Engineer: A lone tyrosine is the only aromatic residue at this site, set among small hydrophobic side chains and scattered charges. The target is a DUF427 domain-containing protein from Aureimonas, possibly just one domain of it, and the binder is a 68-residue minibinder.

The target sequence is: MTMSQSEQSVRVERAVGSVVVKHHDAVIAASKAALVVHGEREAPIYYLPRQDVYFEQMTAAELPGRGAPDDRSWFSVTASGGGLDHAAWVLRRPEGELAAVEGYVGFDPDKLSVMAD

The starting design is: MTLQEWFDLNIPDPGKQREILAQAEELRRRYEDDTERQRRQLLLAENGVSAAEIREFEPAFKAAVGNQ

Modelled complex:
């Protein structure tokens, strides 16, 4: 595989039905207007509009390391005991197909429970 | 907005409205303060209600149970 295998390009679609993001019993976000992104990571990544996110369950976080790209604003989840560092983000200036999720909040499916139909 | 108006807009099926109300009443009886609210938010979210809509539910529900 070379550079062109990446023609598994990023795709953004509307999620079917409702998407709920939670940590234990705490709802972090819930939306009927979620977008799902394929090709950004191995797993699909769900992005929810800001109005459907409980920001009070999260806190802004610094970049995850020295030299980390400054391509997104990070959040850590504090609900239900916290400890989920850098579990959510907003892309700063998304380009290409990702421009569709500008202003949405993305969630790490390895750290949070993302329940989608 | 009244609670019934909220349900008609967001969860129009009468059977589902009754189920959700019964569960919300049980949560109010079982839990207090923030725990009740957290459980109610999860109940509504798992029934397809968005966080924005849940925020509208809260004052309507409070008004309805405060008049009971």
């Amino acid at each position: 595989m070379t550079m062109s295998q990446s023609e598994q390009s990023v795709r953004v679609e509307r999620a079917v039905g409702s998407v709920v993001v939670k940590h234990h019993d705490a709802v972090i976000a819930a939306s009927k207007a979620a977008l799902v992104v394929h090709g950004e990571r191995e797993a699909p990544i769900y992005y929810l509009p800001r109005q459907d996110v409980y920001f009070e369950q999260m806190t802004a976080a610094e970049l995850p390391g020295r030299g980390a790209p400054d391509d997104r604003s990070w959040f850590s989840v504090t609900a239900s005991g916290g400890g989920l560092d850098h579990a959510a983000w907003v892309l700063r200036r998304p380009e290409g197909e990702l421009a569709a999720v500008e202003g949405y909040v993305g969630f790490d499916p390895d750290k949070l429970s993302v329940m989608a139909d | 907005m009244t609670l019934q108006e909220w349900f008609d807009l967001n969860i129009p099926d009468p059977g589902k409205q009754r189920e959700i109300l019964a569960q919300a009443e049980e949560l109010r009886r079982r839990y207090e303060d923030d725990t009740e609210r957290q459980r109610r938010q999860l109940l509504l979210a798992e029934n397809g209600v968005s966080a924005a809509e849940i925020r509208e539910f809260e004052p309507a529900f409070k008004a309805a149970v405060g008049n009971q």

How do they fit together?

Analyst: The binder's third and fourth helices, and the loop between them, lie against the target's strands and loops around that tyrosine, Y54. Every structure here is computed, and every effect comes from comparing predicted interfaces, with nothing measured.

Engineer: What does Q68->N do, at the binder's C-terminus?

Analyst: The prediction is essentially unchanged. Neither glutamine nor the shorter asparagine keeps a steady contact with the target, so the starting sequence remains the working design.

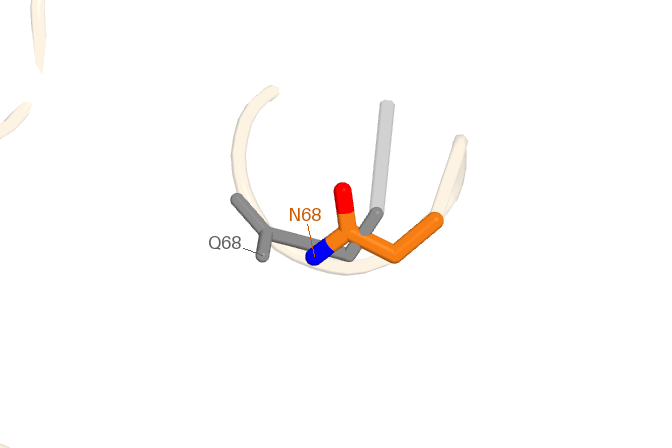
Q68->N has no target residue near enough to draw; in the close-ups, old side chains are gray, new ones orange and target residues blue. Dashes in these pictures mark polar contacts in a single prediction; only those that persist from model to model count as bonds in the text.

Engineer: And E46->W, in the binder's third helix?

Analyst: That brings a large predicted loss. The glutamate only grazes target K22, yet with tryptophan the binder has no reliable placement. Losing a negative charge near the lysine may matter, as may the added bulk, but so faint a contact leaves the cause uncertain.

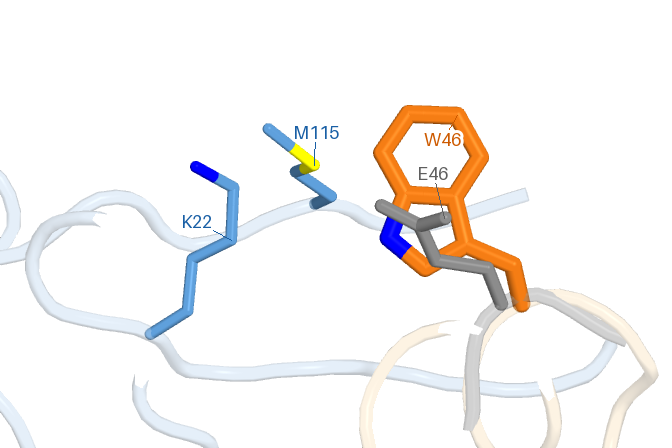
E46->W with target K22 and M115.

Engineer: What about R39->N, earlier in that helix?

Analyst: The predicted loss is large. Binder R39 forms a salt bridge with target D25, whereas asparagine hardly reaches it. The arginine's length and positive charge probably both suit that pairing, and asparagine has neither.

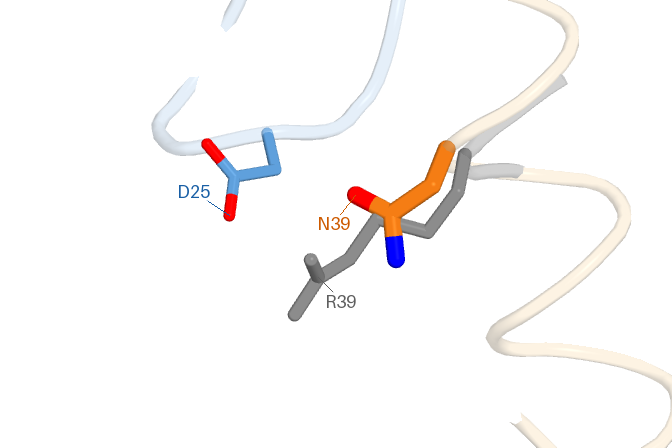
R39->N with target D25.

Engineer: How does E53->A fare, in the binder's fourth helix?

Analyst: It too suffers a large predicted loss. The glutamate makes a salt bridge with target K32. Alanine removes the carboxylate and has no lasting contact with the target, which suggests that this charge pair helps hold the helix in place.

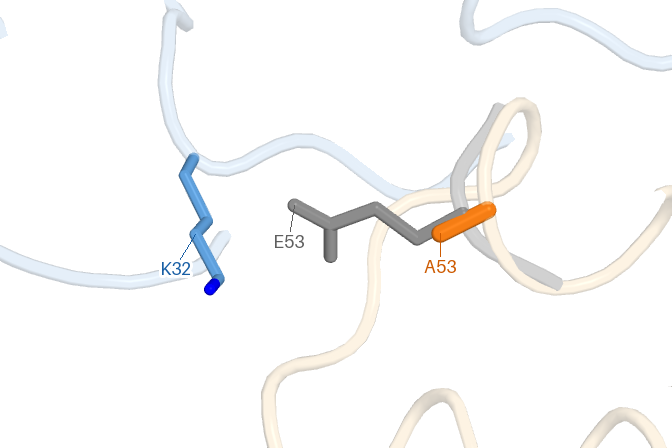
E53->A with target K32.

Engineer: Suppose the replacement is E53->D.

Analyst: Again, a large predicted loss. Aspartate keeps the charge but is one methylene shorter, and the salt bridge dwindles to a faint touch on target K32. Together with the alanine mutant, this implies that the position needs both the charge and the reach to deliver it.

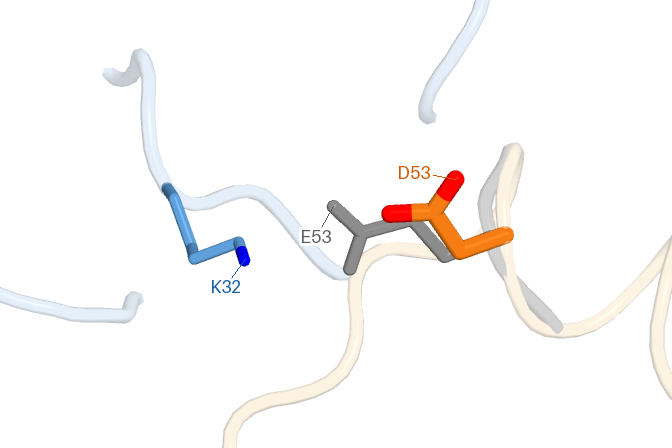
E53->D with target K32.

Engineer: Back in the third helix, what happens with E46->M?

Analyst: The mutant shows a large predicted loss. The glancing contact with target K22 gives way to a complex with no dependable pose. Methionine is slimmer and more flexible than tryptophan, so ring bulk cannot explain both results. Both remove the carboxylate, making charge or polarity the likelier common factor.

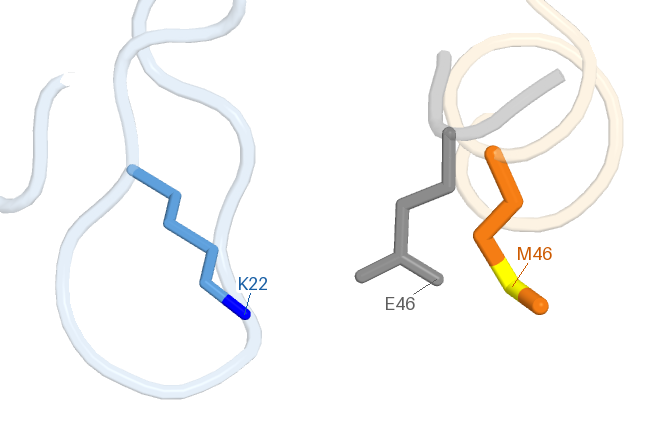
E46->M, laid onto the earlier design's pose, with target K22.

Engineer: And its neighbour in the binder, with A45->E?

Analyst: A large loss is predicted there as well. The alanine's methyl group rests against target V20 and V27, and with glutamate the binder finds no convincing position. A longer, charged side chain probably cannot fit against those valines, and burying it would cost it its surrounding water.

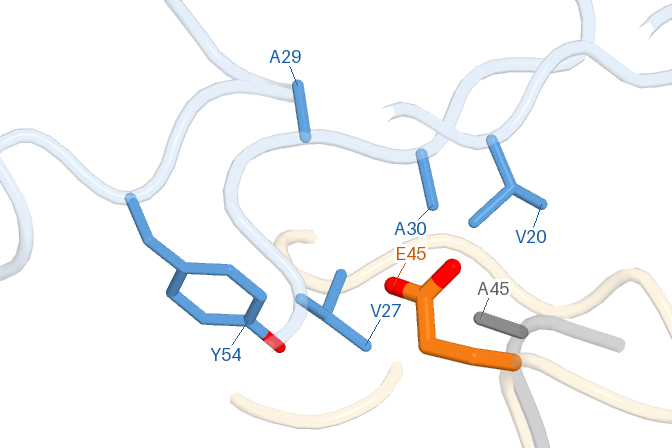
A45->E, laid onto the earlier design's pose, with target V20, V27, A29, A30 and Y54.

Engineer: What does D33->P do, near the start of the binder's third helix?

Analyst: It gives a predicted gain, and this mutant becomes the working design. Neither residue has a steady contact with the target, so contacts do not explain it. Proline restricts the backbone and is often comfortable in a helix's first turn, so it may steady the helix that faces the target.

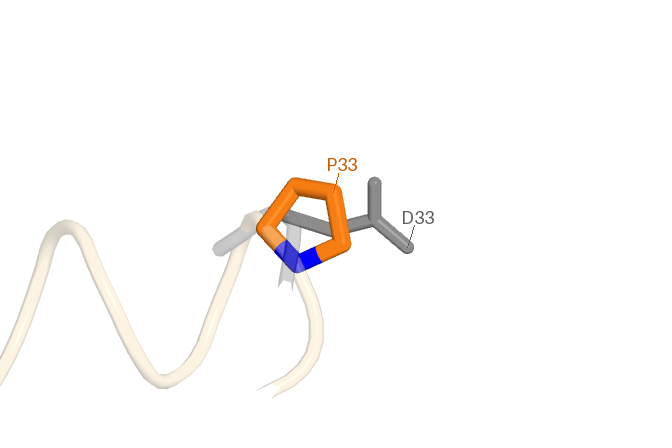
D33->P, with no target residue near enough to draw.

Engineer: With that proline in place, how does R39->N fare?

Analyst: It comes out as a predicted loss, though a smaller one than before. In this working design the arginine both lies against target D25 and forms the salt bridge with it. Asparagine maintains neither contact, so the preference for arginine holds in both backgrounds.

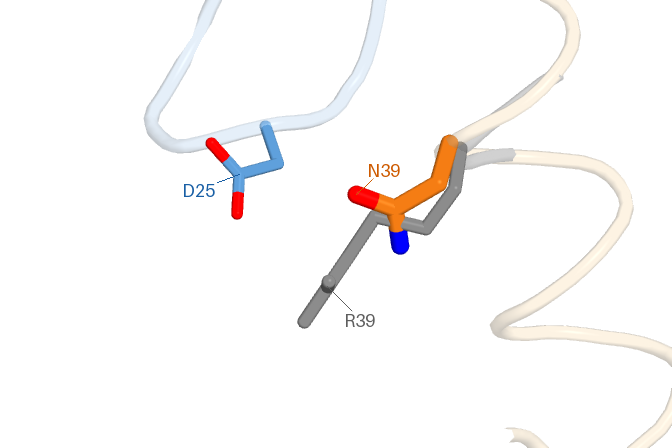
R39->N in the P33 design, with target D25.

Engineer: What about L42->I, about a turn further along?

Analyst: That is also a predicted loss. Leucine sits against target D25 and V27, while isoleucine keeps only D25. Binder Q41 picks up a contact with V27, but binder A45 loses its own, and binder Q38 comes away from target A26. The isomers are equal in size, so branching closer to the backbone seems to disturb the fit along the helix.

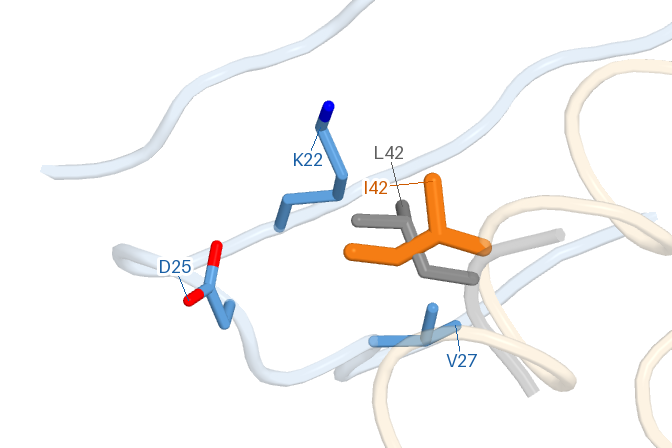
L42->I with target K22, D25 and V27.

Engineer: And S50->T, in the binder's loop before the fourth helix?

Analyst: The replacement leads to a predicted loss. Serine only brushes target A30, S31, K32 and D52. Threonine presses more firmly on S31 and K32, but binder G48 loses its backbone hydrogen bond to target S18. The extra methyl may nudge the loop out of position, so closer packing at one spot need not help overall.

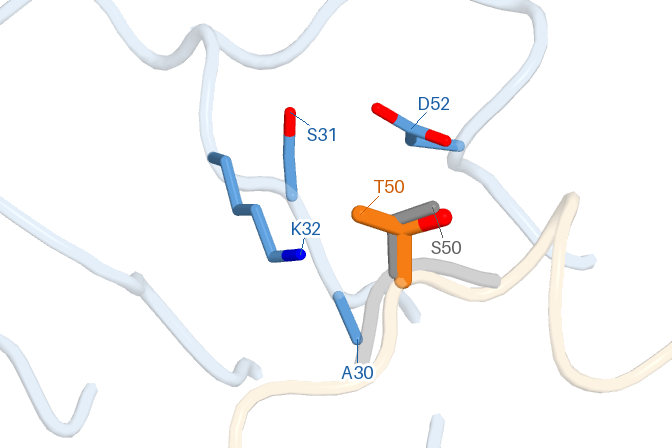
S50->T with target A30, S31, K32 and D52.

Engineer: What does R55->M do in the binder's fourth helix?

Analyst: It causes a large predicted loss. Arginine lies against target Y54 and hydrogen bonds to the backbone of target Q51 and V53. Methionine keeps the tyrosine contact but cannot donate those bonds. Hydrophobic packing alone appears to be a poor substitute in this design.

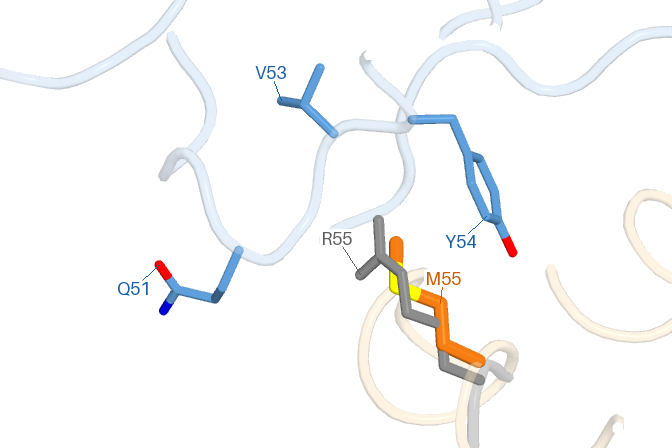
R55->M with target Q51, V53 and Y54.

Engineer: And R55->H?

Analyst: A predicted loss, though less severe than with methionine. Histidine is shorter than arginine and keeps no steady contact, giving up both the backbone bonds and target Y54. The contacts do not explain why it fares better than methionine, which retains more.

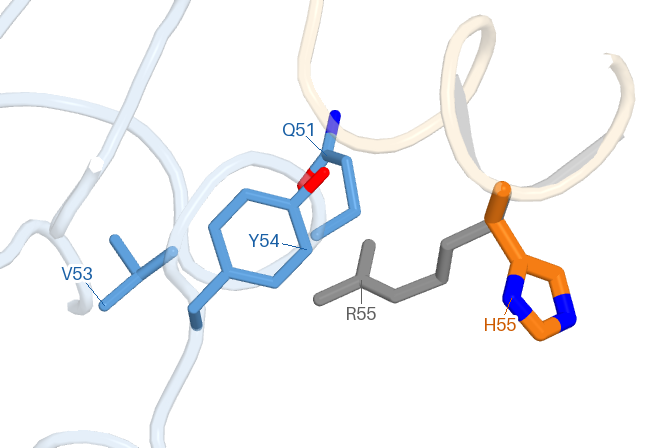
R55->H with target Q51, V53 and Y54.

Engineer: What happens with A52->R, near the start of that binder helix?

Analyst: The prediction stays about level. Binder A52 hydrogen bonds to target D52 through its backbone. Arginine keeps that bond, adds a salt bridge to the same aspartate and leans on target Q51. The cost of ordering and partly desolvating a long side chain may offset those additions. The working design keeps alanine.

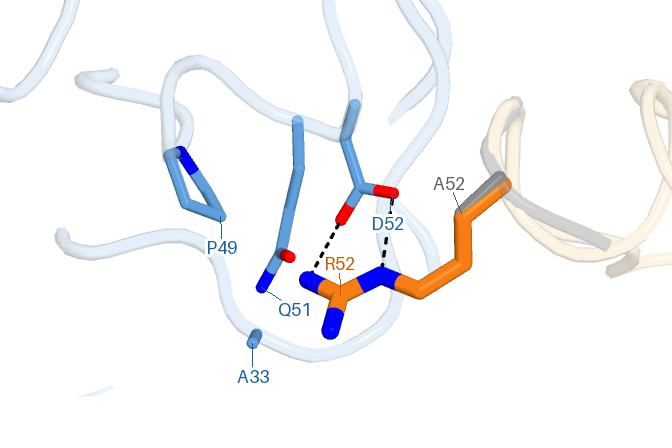
A52->R with target A33, P49, Q51 and D52.

Engineer: How about A51->V, next to it in the binder?

Analyst: This yields a predicted gain and is carried into the working design. Alanine sits against target D52 and Y54 and shares a backbone-to-backbone hydrogen bond with target A30. Valine preserves all that and also packs against target A29 and A30, probably filling space that alanine leaves open. Meanwhile, binder R55 trades its bond to the backbone of target Q51 for a salt bridge with target E56, which may contribute.

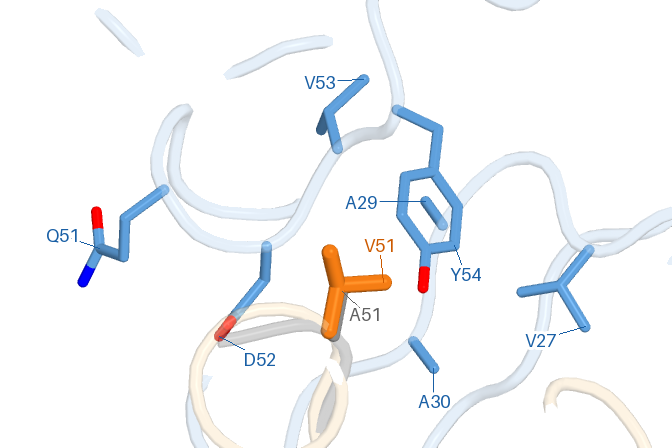
A51->V with target V27, A29, A30, Q51, D52, V53 and Y54.

Engineer: Now that the binder has V51, what does R55->N do?

Analyst: There is no clear predicted gain or loss, so arginine stays. It bonds to the backbone of target V53, rests on Y54 and pairs with E56, whereas asparagine merely skims Y54. The contacts do not account for so much being given up so cheaply. The valine may make this position less important, but there is no asparagine mutant here without it for comparison.

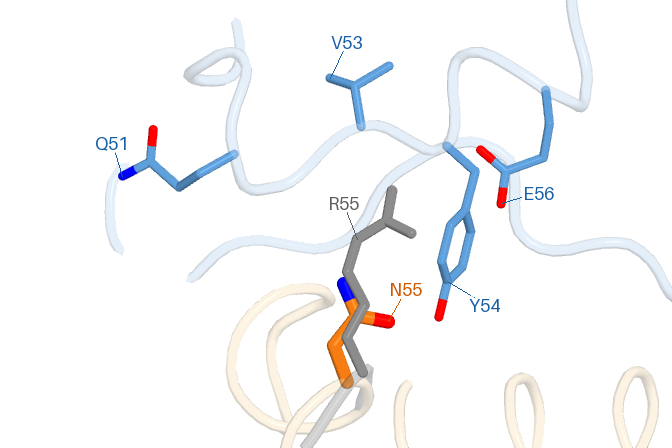
R55->N with target Q51, V53, Y54 and E56.

Engineer: And R55->H in this background?

Analyst: Histidine again produces a predicted loss. This time it packs against target Y54, but it lacks the arginine's bond to target V53 and salt bridge to target E56. Asparagine lacks those too and holds level, so the missing bonds cannot be the whole reason. The rigid ring may simply fit less well.

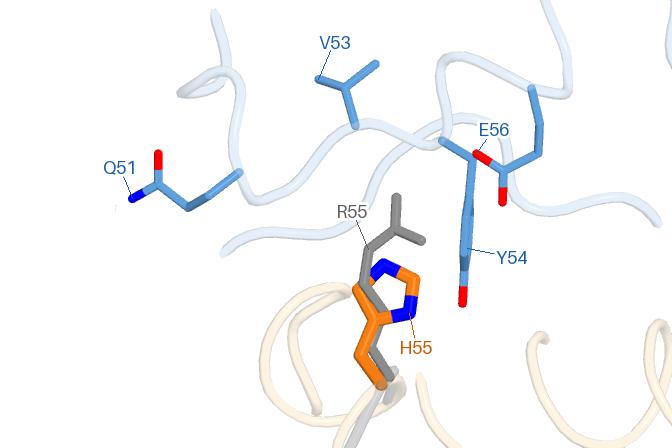
R55->H in the V51 design, with target Q51, V53, Y54 and E56.

Engineer: What about Q38->M, in the binder's third helix?

Analyst: It makes little predicted difference. Methionine lies against target D25 and A26 just as glutamine does, although binder R39 no longer packs against D25. The two side chains have similar lengths, and the amide seems dispensable. The working design retains glutamine.

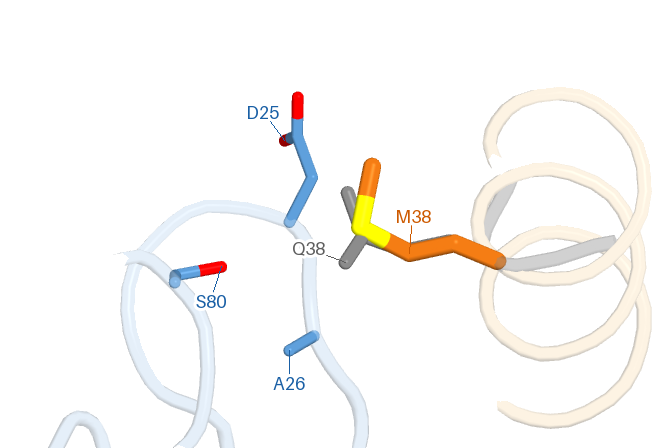
Q38->M with target D25, A26 and S80.

Engineer: And A52->S in the binder?

Analyst: The predicted effect is neutral, and alanine stays. Serine preserves the backbone bond to target D52 and adds a hydrogen bond from its side chain. As with arginine, an extra polar contact to that aspartate brings no evident benefit, perhaps because water serves it about as well.

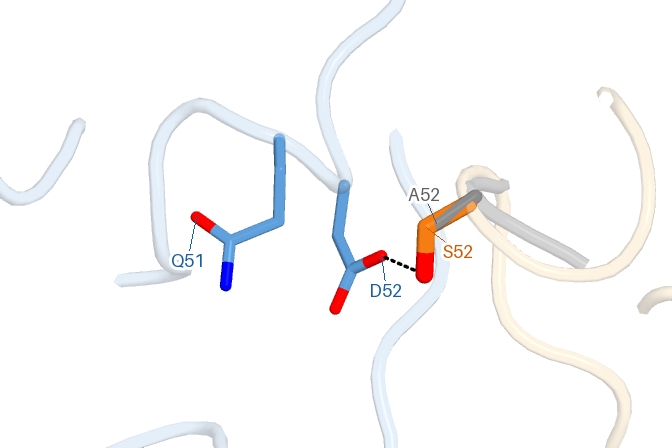
A52->S with target Q51 and D52.

Engineer: Which design comes out best overall?

Analyst: The one carrying D33->P and A51->V. Together they give a large predicted gain over the start and a confidently modelled interface, though whether it really binds is unknown.

Its sequence is: MTLQEWFDLNIPDPGKQREILAQAEELRRRYEPDTERQRRQLLLAENGVSVAEIREFEPAFKAAVGNQ

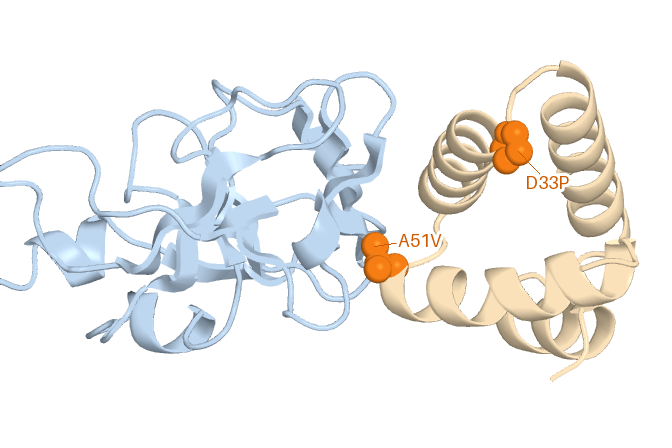
The whole final complex, with the target pale blue, the binder pale orange and the side chains that differ from the start as orange spheres.

Engineer: So what does this target want from a binder?

Analyst: The predictions favor a closely fitted hydrophobic centre: binder L42 against target V27, a small A45 against target V20 and V27, and V51 against target A29, A30 and Y54. Around it they favor long, complementary charges, with binder R39 reaching target D25 and binder E53 reaching target K32. They also prefer glutamate at binder position 46, despite its faint contact, and proline at 33, away from the interface.

Backbone hydrogen bonds tie binder G48, V51 and A52 to target S18, A30 and D52, respectively, and the small serine at binder position 50 seems to suit that arrangement. Binder position 55 takes arginine or, with V51 present, asparagine, while positions 38, 52 and 68 tolerate the replacements tried.

The predictions argue against shortening the charged side chains at binder positions 39 and 53, putting glutamate at 45 or large hydrophobic residues at 46, branching near the backbone at 42 or 50, and using methionine or histidine at 55.